# Design review: a minibinder against a bacterial MmcQ-like protein

The starting design is a 65-residue minibinder that lays its first helix across strands and loops of the target, a bacterial MmcQ-like protein. Every structure and binding outcome here is computed, not measured.

Target sequence: MDIEEFRDYCLSLPLTEETTPFDETTLVYKIGGRMYACADMADFGWVAVKCDPDEALRLRERYPEVGEAWHFDKRHWNGIRTDGDLPEAFIREQIRNSYLLVVHRNVTPRSLRDEILRCIEKQGLSE

Starting design: MRIILAANEDGDIALIFEDGKFYVVVDADEELKEVTPEQARFYFDILSDDEDLEKEFEELLKAVQ

This is the structural model for those sequences.
């Protein structure tokens, strides 16, 4: 997966926002004001995504390209190599799962979360 | 009064609120670097998933903005 494919996929997710909070090279993708993915555009080789803590450990044990996200909370964030042998579909699945996790777990108030979930249903976010 | 809003498990990065402003401490040198509310949200999101701390952070964001 290259940087353009990564950006295109994130931007395809309903109501997603692309931000650069520090400089033009640190890409942060948000839903409902909450981050679900982060990457360095200038040195693109991995992405940070949120993950259920138990699933994060299982993925790191199974896939050498999945590890801790440097400086992030290691229990909830995975770093995923984009320049390894992982299929693009696998990486997209991790991004989608992070997006949905953040919507369900972190987005407040409930009215905003329900609005986002309605948009997700209308757009058929299942693949 | 200084409020520690979030820190990573190793304690080498912390998000702090003091005197109406947000700061980040990086590394053991303990230098406080002032950050914007948007940058503070970034650091909170990467450092914490605690609901009680998030409620406190949200209240401080509203008070600053």
């Amino acid at each position: 997966m290259d940087i353009e494919e990564f950006r295109d996929y994130c931007l395809s997710l309903p109501l997603t926002e692309e931000t650069t909070p520090f400089d033009e090279t640190t890409l942060v993708y948000k839903i409902g004001g909450r981050m679900y993915a982060c990457a360095d555009m200038a040195d693109f080789g991995w992405v940070a995504v949120k993950c259920d803590p138990d699933e994060a450990l299982r993925l790191r044990e199974r896939y050498p390209e999945v590890g801790e996200a440097w400086h992030f909370d290691k229990r909830h964030w995975n770093g995923i190599r984009t320049d390894g042998d992982l299929p693009e579909a696998f990486i997209r699945e991790q991004i989608r799962n992070s997006y949905l996790l953040v919507v369900h777990r972190n987005v407040t108030p409930r009215s905003l979360r329900d609005e986002i979930l309605r948009c997700i249903e209308k757009q058929g976010l299942s693949e | 009064m200084r409020i520690i809003l979030a820190a990573n498990e190793d304690g080498d990065i912390a998000l702090i609120f003091e005197d109406g402003k947000f700061y980040v401490v990086v590394d053991a040198d303990e230098e406080l670097k002032e950050v914007t509310p948007e940058q503070a949200r970034f650091y909170f999101d990467i450092l914490s998933d605690d609901e009680d701390l998030e409620k406190e952070f949200e209240e401080l964001l509203k008070a600053v903005q």

On that helix, Phe42 sits among the target's Phe22, Val28, Met35 and Cys38, while Asp45 forms a salt bridge with target Arg34. In the following loop, Asp49 pairs with target Lys50 and Arg105. Elsewhere, the binder's Glu9 and Asp10 reach target Arg75 and Lys74, respectively.

## Asp10 to Glu, Arg41 to Phe, Asp45 to Glu

These mutations are expected to leave the complex about as strong as before, so the starting design remains the incumbent. Both longer acids keep their salt bridges, Glu10 with target Lys74 and Glu45 with target Arg34, though the backbone hydrogen bond from position 45 to target Trp77 disappears. Phe41 rests against Arg34 without the old arginine's like charge. Small gains and losses may cancel.

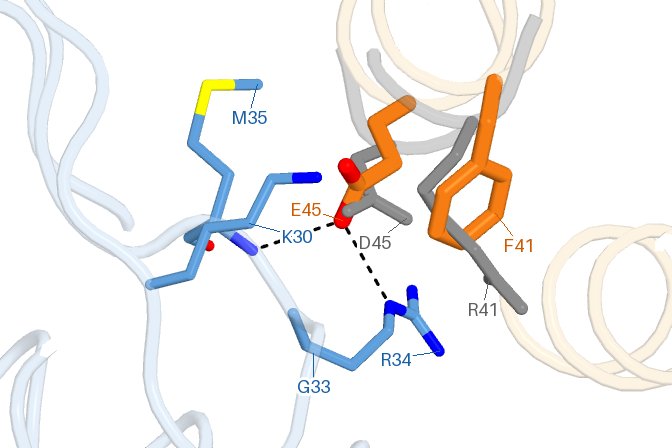
Asp45 to Glu and Arg41 to Phe near target Arg34 and Met35, with old side chains gray, new ones orange and target residues blue. These views use one predicted model apiece and draw its polar contacts as dashes; the description keeps to bonds found in a majority of the models.

## Gln39 to Asp, Asp49 to Asn, Glu58 to Trp

Modelled with the target, this mutant is seemingly a far weaker binder, with no reliable placement. In the incumbent, Gln39 hydrogen-bonds to the backbone of target Pro21, Asp49 pairs with target Lys50 and Arg105, and Glu58 makes no lasting contact. Asparagine keeps aspartate's shape but lacks its charge, a plausible cost that cannot be separated from the other mutations.

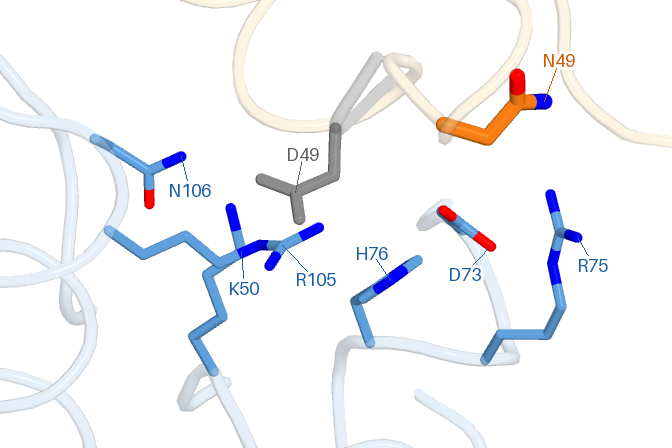
Asp49 to Asn, overlaid on the incumbent's pose, near target Lys50, His76, Arg105 and Asn106.

## Ala14 to Val, Ile46 to Ala

The predicted interaction benefits from Ala14 to Val with Ile46 to Ala, and both are carried forward. Position 14, on the second strand, has no steady target contact before or after. Ala46 gives up isoleucine's packing against target Met35 but keeps its contact with target Phe72 and its backbone hydrogen bond to target Asp73. Binder Phe42 now also reaches Phe72, and Gln39 rests against target Pro21. The smaller side chain may let the helix seat better, although Val14 could contribute indirectly.

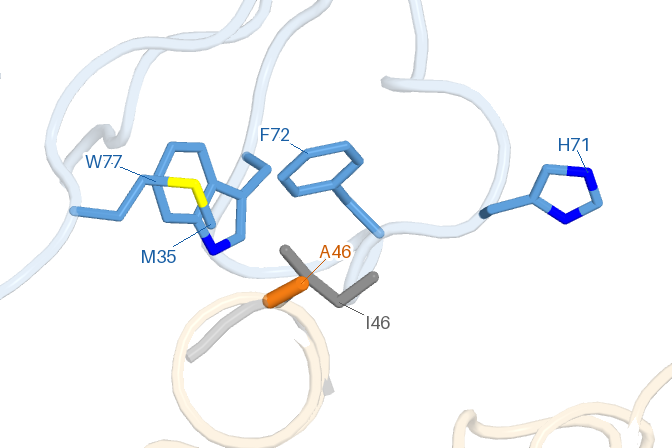
Ile46 to Ala beside target Met35, His71, Phe72 and Trp77.

## Arg41 to Lys, Asp45 to Leu, Asp49 to Tyr

These mutations are expected to weaken the complex greatly, and no dependable pose emerges. Lys41 preserves the positive charge that sits beside target Arg34 in the incumbent. Leu45 and Tyr49 remove the acids that pair with target Arg34, Lys50 and Arg105, probably leaving this basic surface poorly matched.

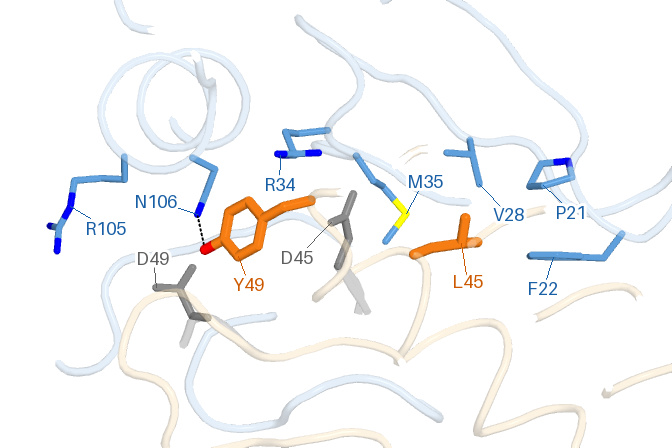
Asp45 to Leu and Asp49 to Tyr, shown with target Arg34, Met35, Arg105 and Asn106.

## Glu38 to Lys, Arg41 to Glu, Ala46 to Tyr

This mutant is modelled as a much weaker binder, and its position is uncertain. In the incumbent, Glu38 touches target Pro21, Arg41 lies against target Arg34, and Ala46 sits close to target Phe72. Glu41 should suit a neighbouring arginine, so crowding by Tyr46 or the charge reversal at 38 seems the likelier cause.

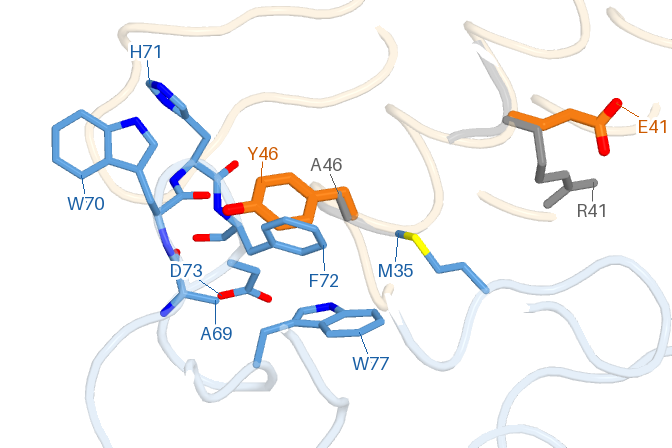
Ala46 to Tyr and Arg41 to Glu, overlaid on the incumbent's pose, with target Met35, Phe72 and Trp77.

## Gln39 to Val, Arg41 to Leu, Asp49 to Trp

The computed interaction between the target and this mutant suffers. Val39 still contacts target Pro21 and Phe22 but cannot make glutamine's hydrogen bond, and Leu41 only grazes target Arg34. Trp49 lies against target Lys50 and hydrogen-bonds to target His76, but aspartate's salt bridges are gone. New hydrogen bonds from the binder's second helix to target Asn106 and Thr108 apparently do not compensate.

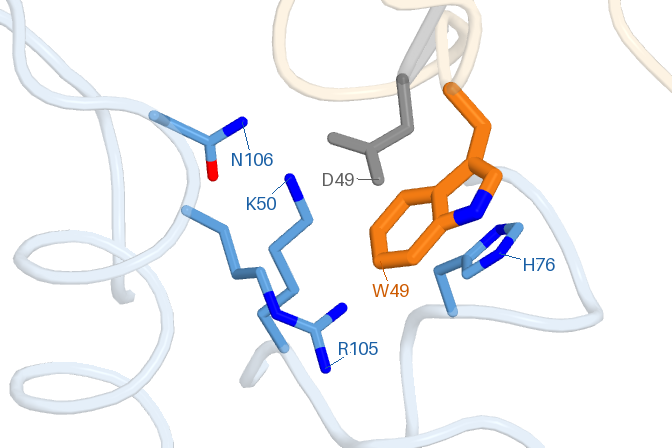
Asp49 to Trp among target Lys50, His76, Arg105 and Asn106.

## Ile13 to Val, Gly20 to Glu, Glu56 to Leu

Together these mutations are expected to strengthen the complex, and the mutant becomes the incumbent. Val13, on the second strand, leans on target His71 as isoleucine does. Position 20, in a loop, and position 56, on the second helix, make no persistent target contact in either form. The contacts do not explain the gain.

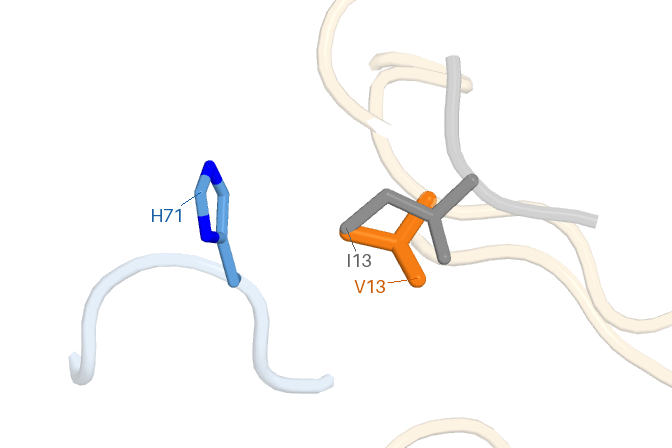
Ile13 to Val beside target His71.

## Glu9 to Gln, Glu38 to Ser, Asp45 to Phe

In the model this mutant appears to bind far more weakly, with no trustworthy pose. Gln9 removes a like charge near target Asp73, and Ser38 shortens a side chain that touches target Pro21. Phe45 is the main suspect, since its ring can reproduce neither aspartate's salt bridge to target Arg34 nor its hydrogen bond to the backbone of target Met35.

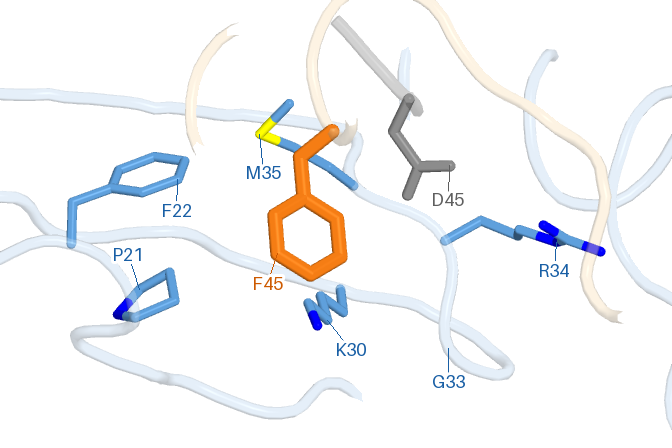
Asp45 to Phe, shown with target Lys30, Gly33, Arg34 and Met35.

## Phe42 to Glu, Asp45 to Val, Asp49 to Gln

The predicted interaction suffers severely, and the mutant cannot be placed with confidence. Glu42 puts a charge where the incumbent's ring fills the target's hydrophobic patch, while Val45 and Gln49 remove charges that face the target's basic residues. Any of these mismatches could account for the loss.

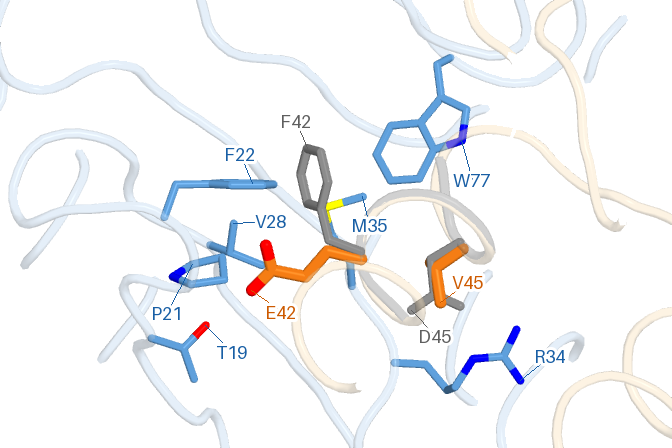
Phe42 to Glu and Asp45 to Val, overlaid on the incumbent's pose, with target Phe22, Val28, Arg34 and Met35.

## Glu9 to Pro, Asp12 to Ser, Val25 to Thr

These mutations are expected to weaken the complex. Pro9 removes the like charge near target Asp73 but makes no regular contact of its own. Position 12 only brushes target His71 either way, and position 25, on the third strand, stays out of the interface. The contacts offer little explanation; the cost may lie in the binder's own conformation.

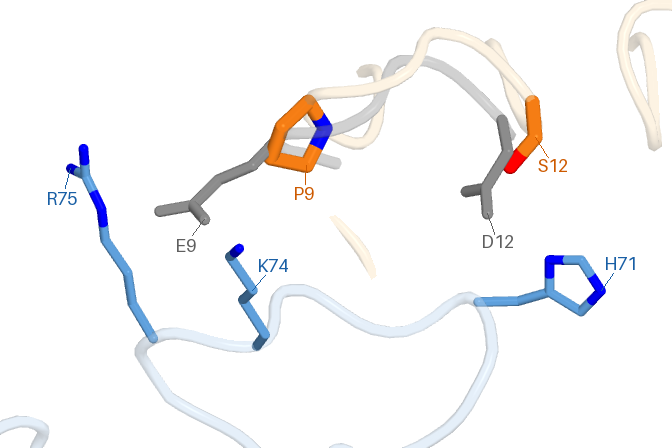
Glu9 to Pro and Asp12 to Ser near target His71, Lys74 and Arg75.

## Phe42 to His, Asp45 to Gln, Leu47 to Lys

Modelled in complex, this mutant looks a far weaker binder and finds no convincing pose. Leu47 only skims target His71 and Asp73 in the incumbent, so the other mutations probably matter more. His42 offers the hydrophobic patch a smaller, more polar ring, and Gln45 has no charge to pair with target Arg34.

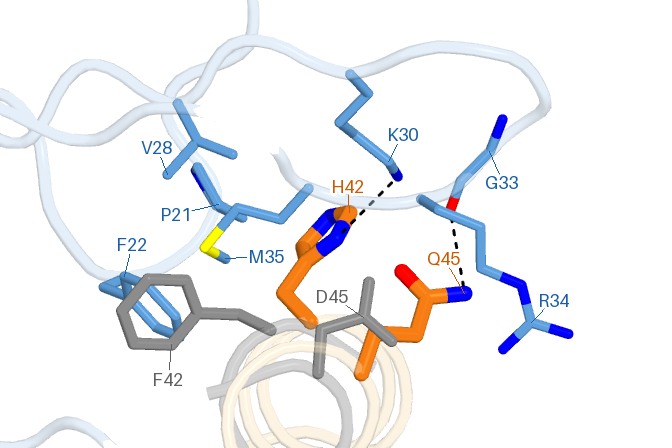
Phe42 to His and Asp45 to Gln, shown with target Phe22, Val28, Arg34 and Met35.

## Gln39 to Ile, Leu47 to Met, Asp49 to Pro

The modelled interaction with this mutant suffers. Ile39 keeps the packing against target Pro21 and Phe22 without the hydrogen bond, and Met47 is as peripheral as leucine. Pro49 loses aspartate's hold on target Lys50, His76, Arg105 and Asn106. That loss seems to outweigh new contacts from binder Ser48 to target Asp73 and His76, and from the Ala46 backbone to target Trp77.

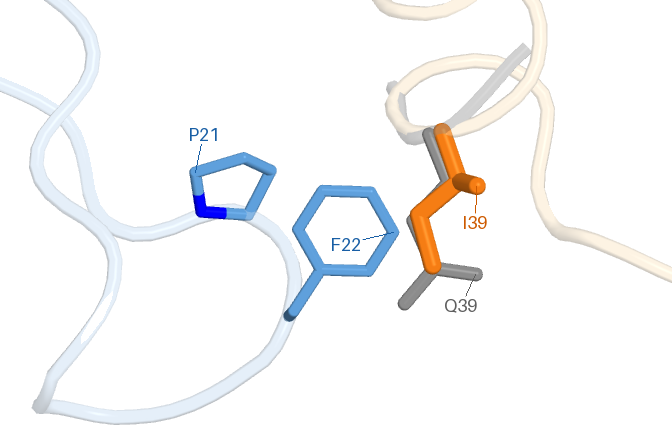
Gln39 to Ile beside target Pro21 and Phe22.

## Phe42 to Asp, Asp45 to Glu

Phe42 to Asp with Asp45 to Glu is expected to weaken the complex sharply, leaving its arrangement unresolved. Glu45 retains the charge that pairs with target Arg34 and is tolerated in the first mutant. Suspicion therefore falls on Asp42, which cannot replace the ring's broad packing and would be costly to bury among nonpolar side chains.

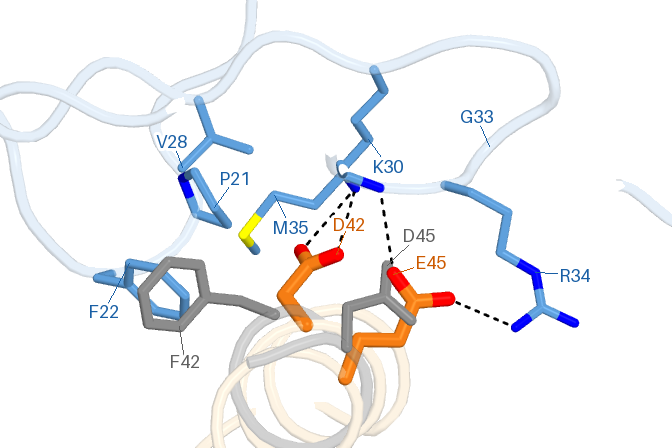
Phe42 to Asp and Asp45 to Glu, shown with target Phe22, Val28, Arg34 and Met35.

## Gln39 to Met, Phe42 to Tyr, Glu54 to Tyr

As modelled, this mutant is seemingly a stronger binder, and it becomes the incumbent. Met39 touches target Phe22 but lets go of target Pro21, so that hydrogen bond appears dispensable. Tyr42 keeps all of phenylalanine's packing partners. On the second helix, Tyr54 trades a salt bridge with target Arg34 for packing against it, while binder Glu51 takes up the salt bridge and hydrogen-bonds to target Asn106. The charge of binder Arg41 also no longer sits close to Arg34. This rearrangement may underlie the gain, though no mutation is isolated.

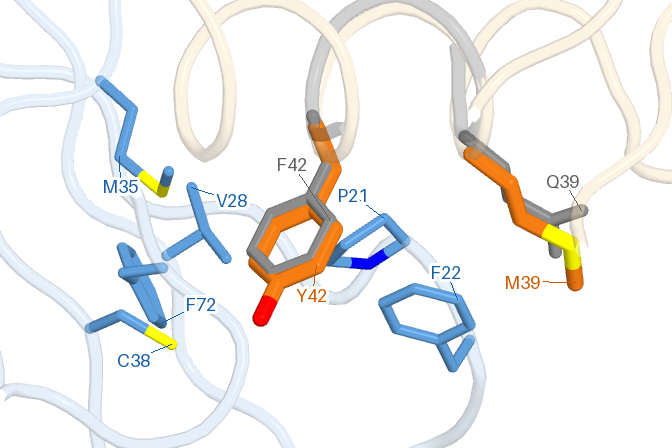
Phe42 to Tyr and Gln39 to Met among target Pro21, Phe22, Val28, Met35, Cys38 and Phe72.

## Asp10 to Ser, Val26 to Thr, Asp49 to Gln

The predicted interaction suffers heavily, with no well-defined docking. Val26 has only a glancing contact with target His71 in the incumbent, whereas Asp10 pairs with target Lys74 and Asp49 with target Lys50 and Arg105. Neutralizing these acids is the likely cause, consistent with the decline of every other mutant lacking Asp49.

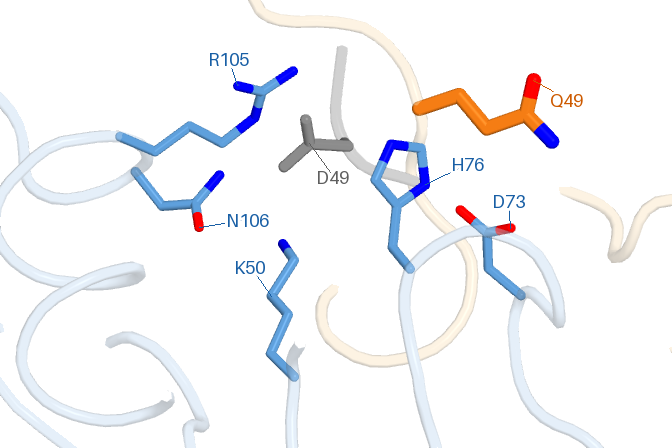
Asp49 to Gln, overlaid on the incumbent's pose, near target Lys50, His76, Arg105 and Asn106.

## Tyr42 to Phe, Tyr54 to Glu

Reverting Tyr42 to Phe and Tyr54 to Glu is expected to weaken the complex greatly. Phe42 meets the same target residues, and Glu54 regains its salt bridge with target Arg34. However, binder Glu51 loses Arg34 and target Asn106, and the charge of binder Arg41 again lies near Arg34. Because Met39 stays, one or both tyrosines appear to matter, though their shares are unknown.

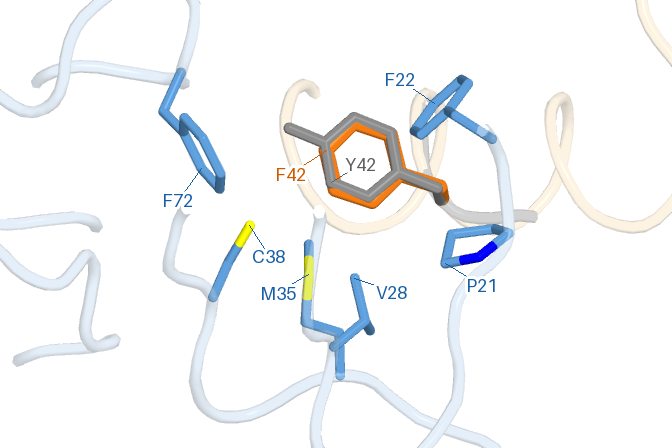
Tyr42 to Phe among target Phe22, Val28, Met35, Cys38 and Phe72.

## The resulting design and what the target wants

The best design carries Ile13 to Val, Ala14 to Val, Gly20 to Glu, Gln39 to Met, Phe42 to Tyr, Ile46 to Ala, Glu54 to Tyr and Glu56 to Leu. It is predicted to bind far better than the start, through a confidently modelled interface.

Final design: MRIILAANEDGDVVLIFEDEKFYVVVDADEELKEVTPEMARYYFDALSDDEDLYKLFEELLKAVQ

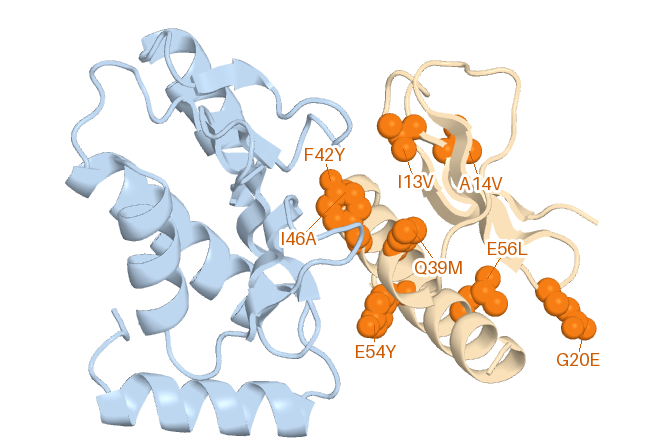
The whole final complex, with the target pale blue, the binder pale orange and side chains that differ from the start as orange spheres.

The predictions favor a helix with an aromatic anchor and acids nearby. Binder position 42 suits a large ring, tyrosine in the best design, against target Phe22, Val28, Met35, Cys38 and Phe72. Position 45 calls for an acid facing target Arg34, position 46 for a small side chain beside target Phe72, and position 49 for aspartate reaching target Lys50 and Arg105. Alongside Tyr42, the models also prefer Tyr54 against Arg34, with binder Glu51 supplying a salt bridge.

They disfavor mutants with an acid or histidine at 42, a neutral residue at 45 or 49, or tyrosine at 46. Because every mutant combines mutations, the recurring patterns at 42, 45 and 49 are the firmest guidance.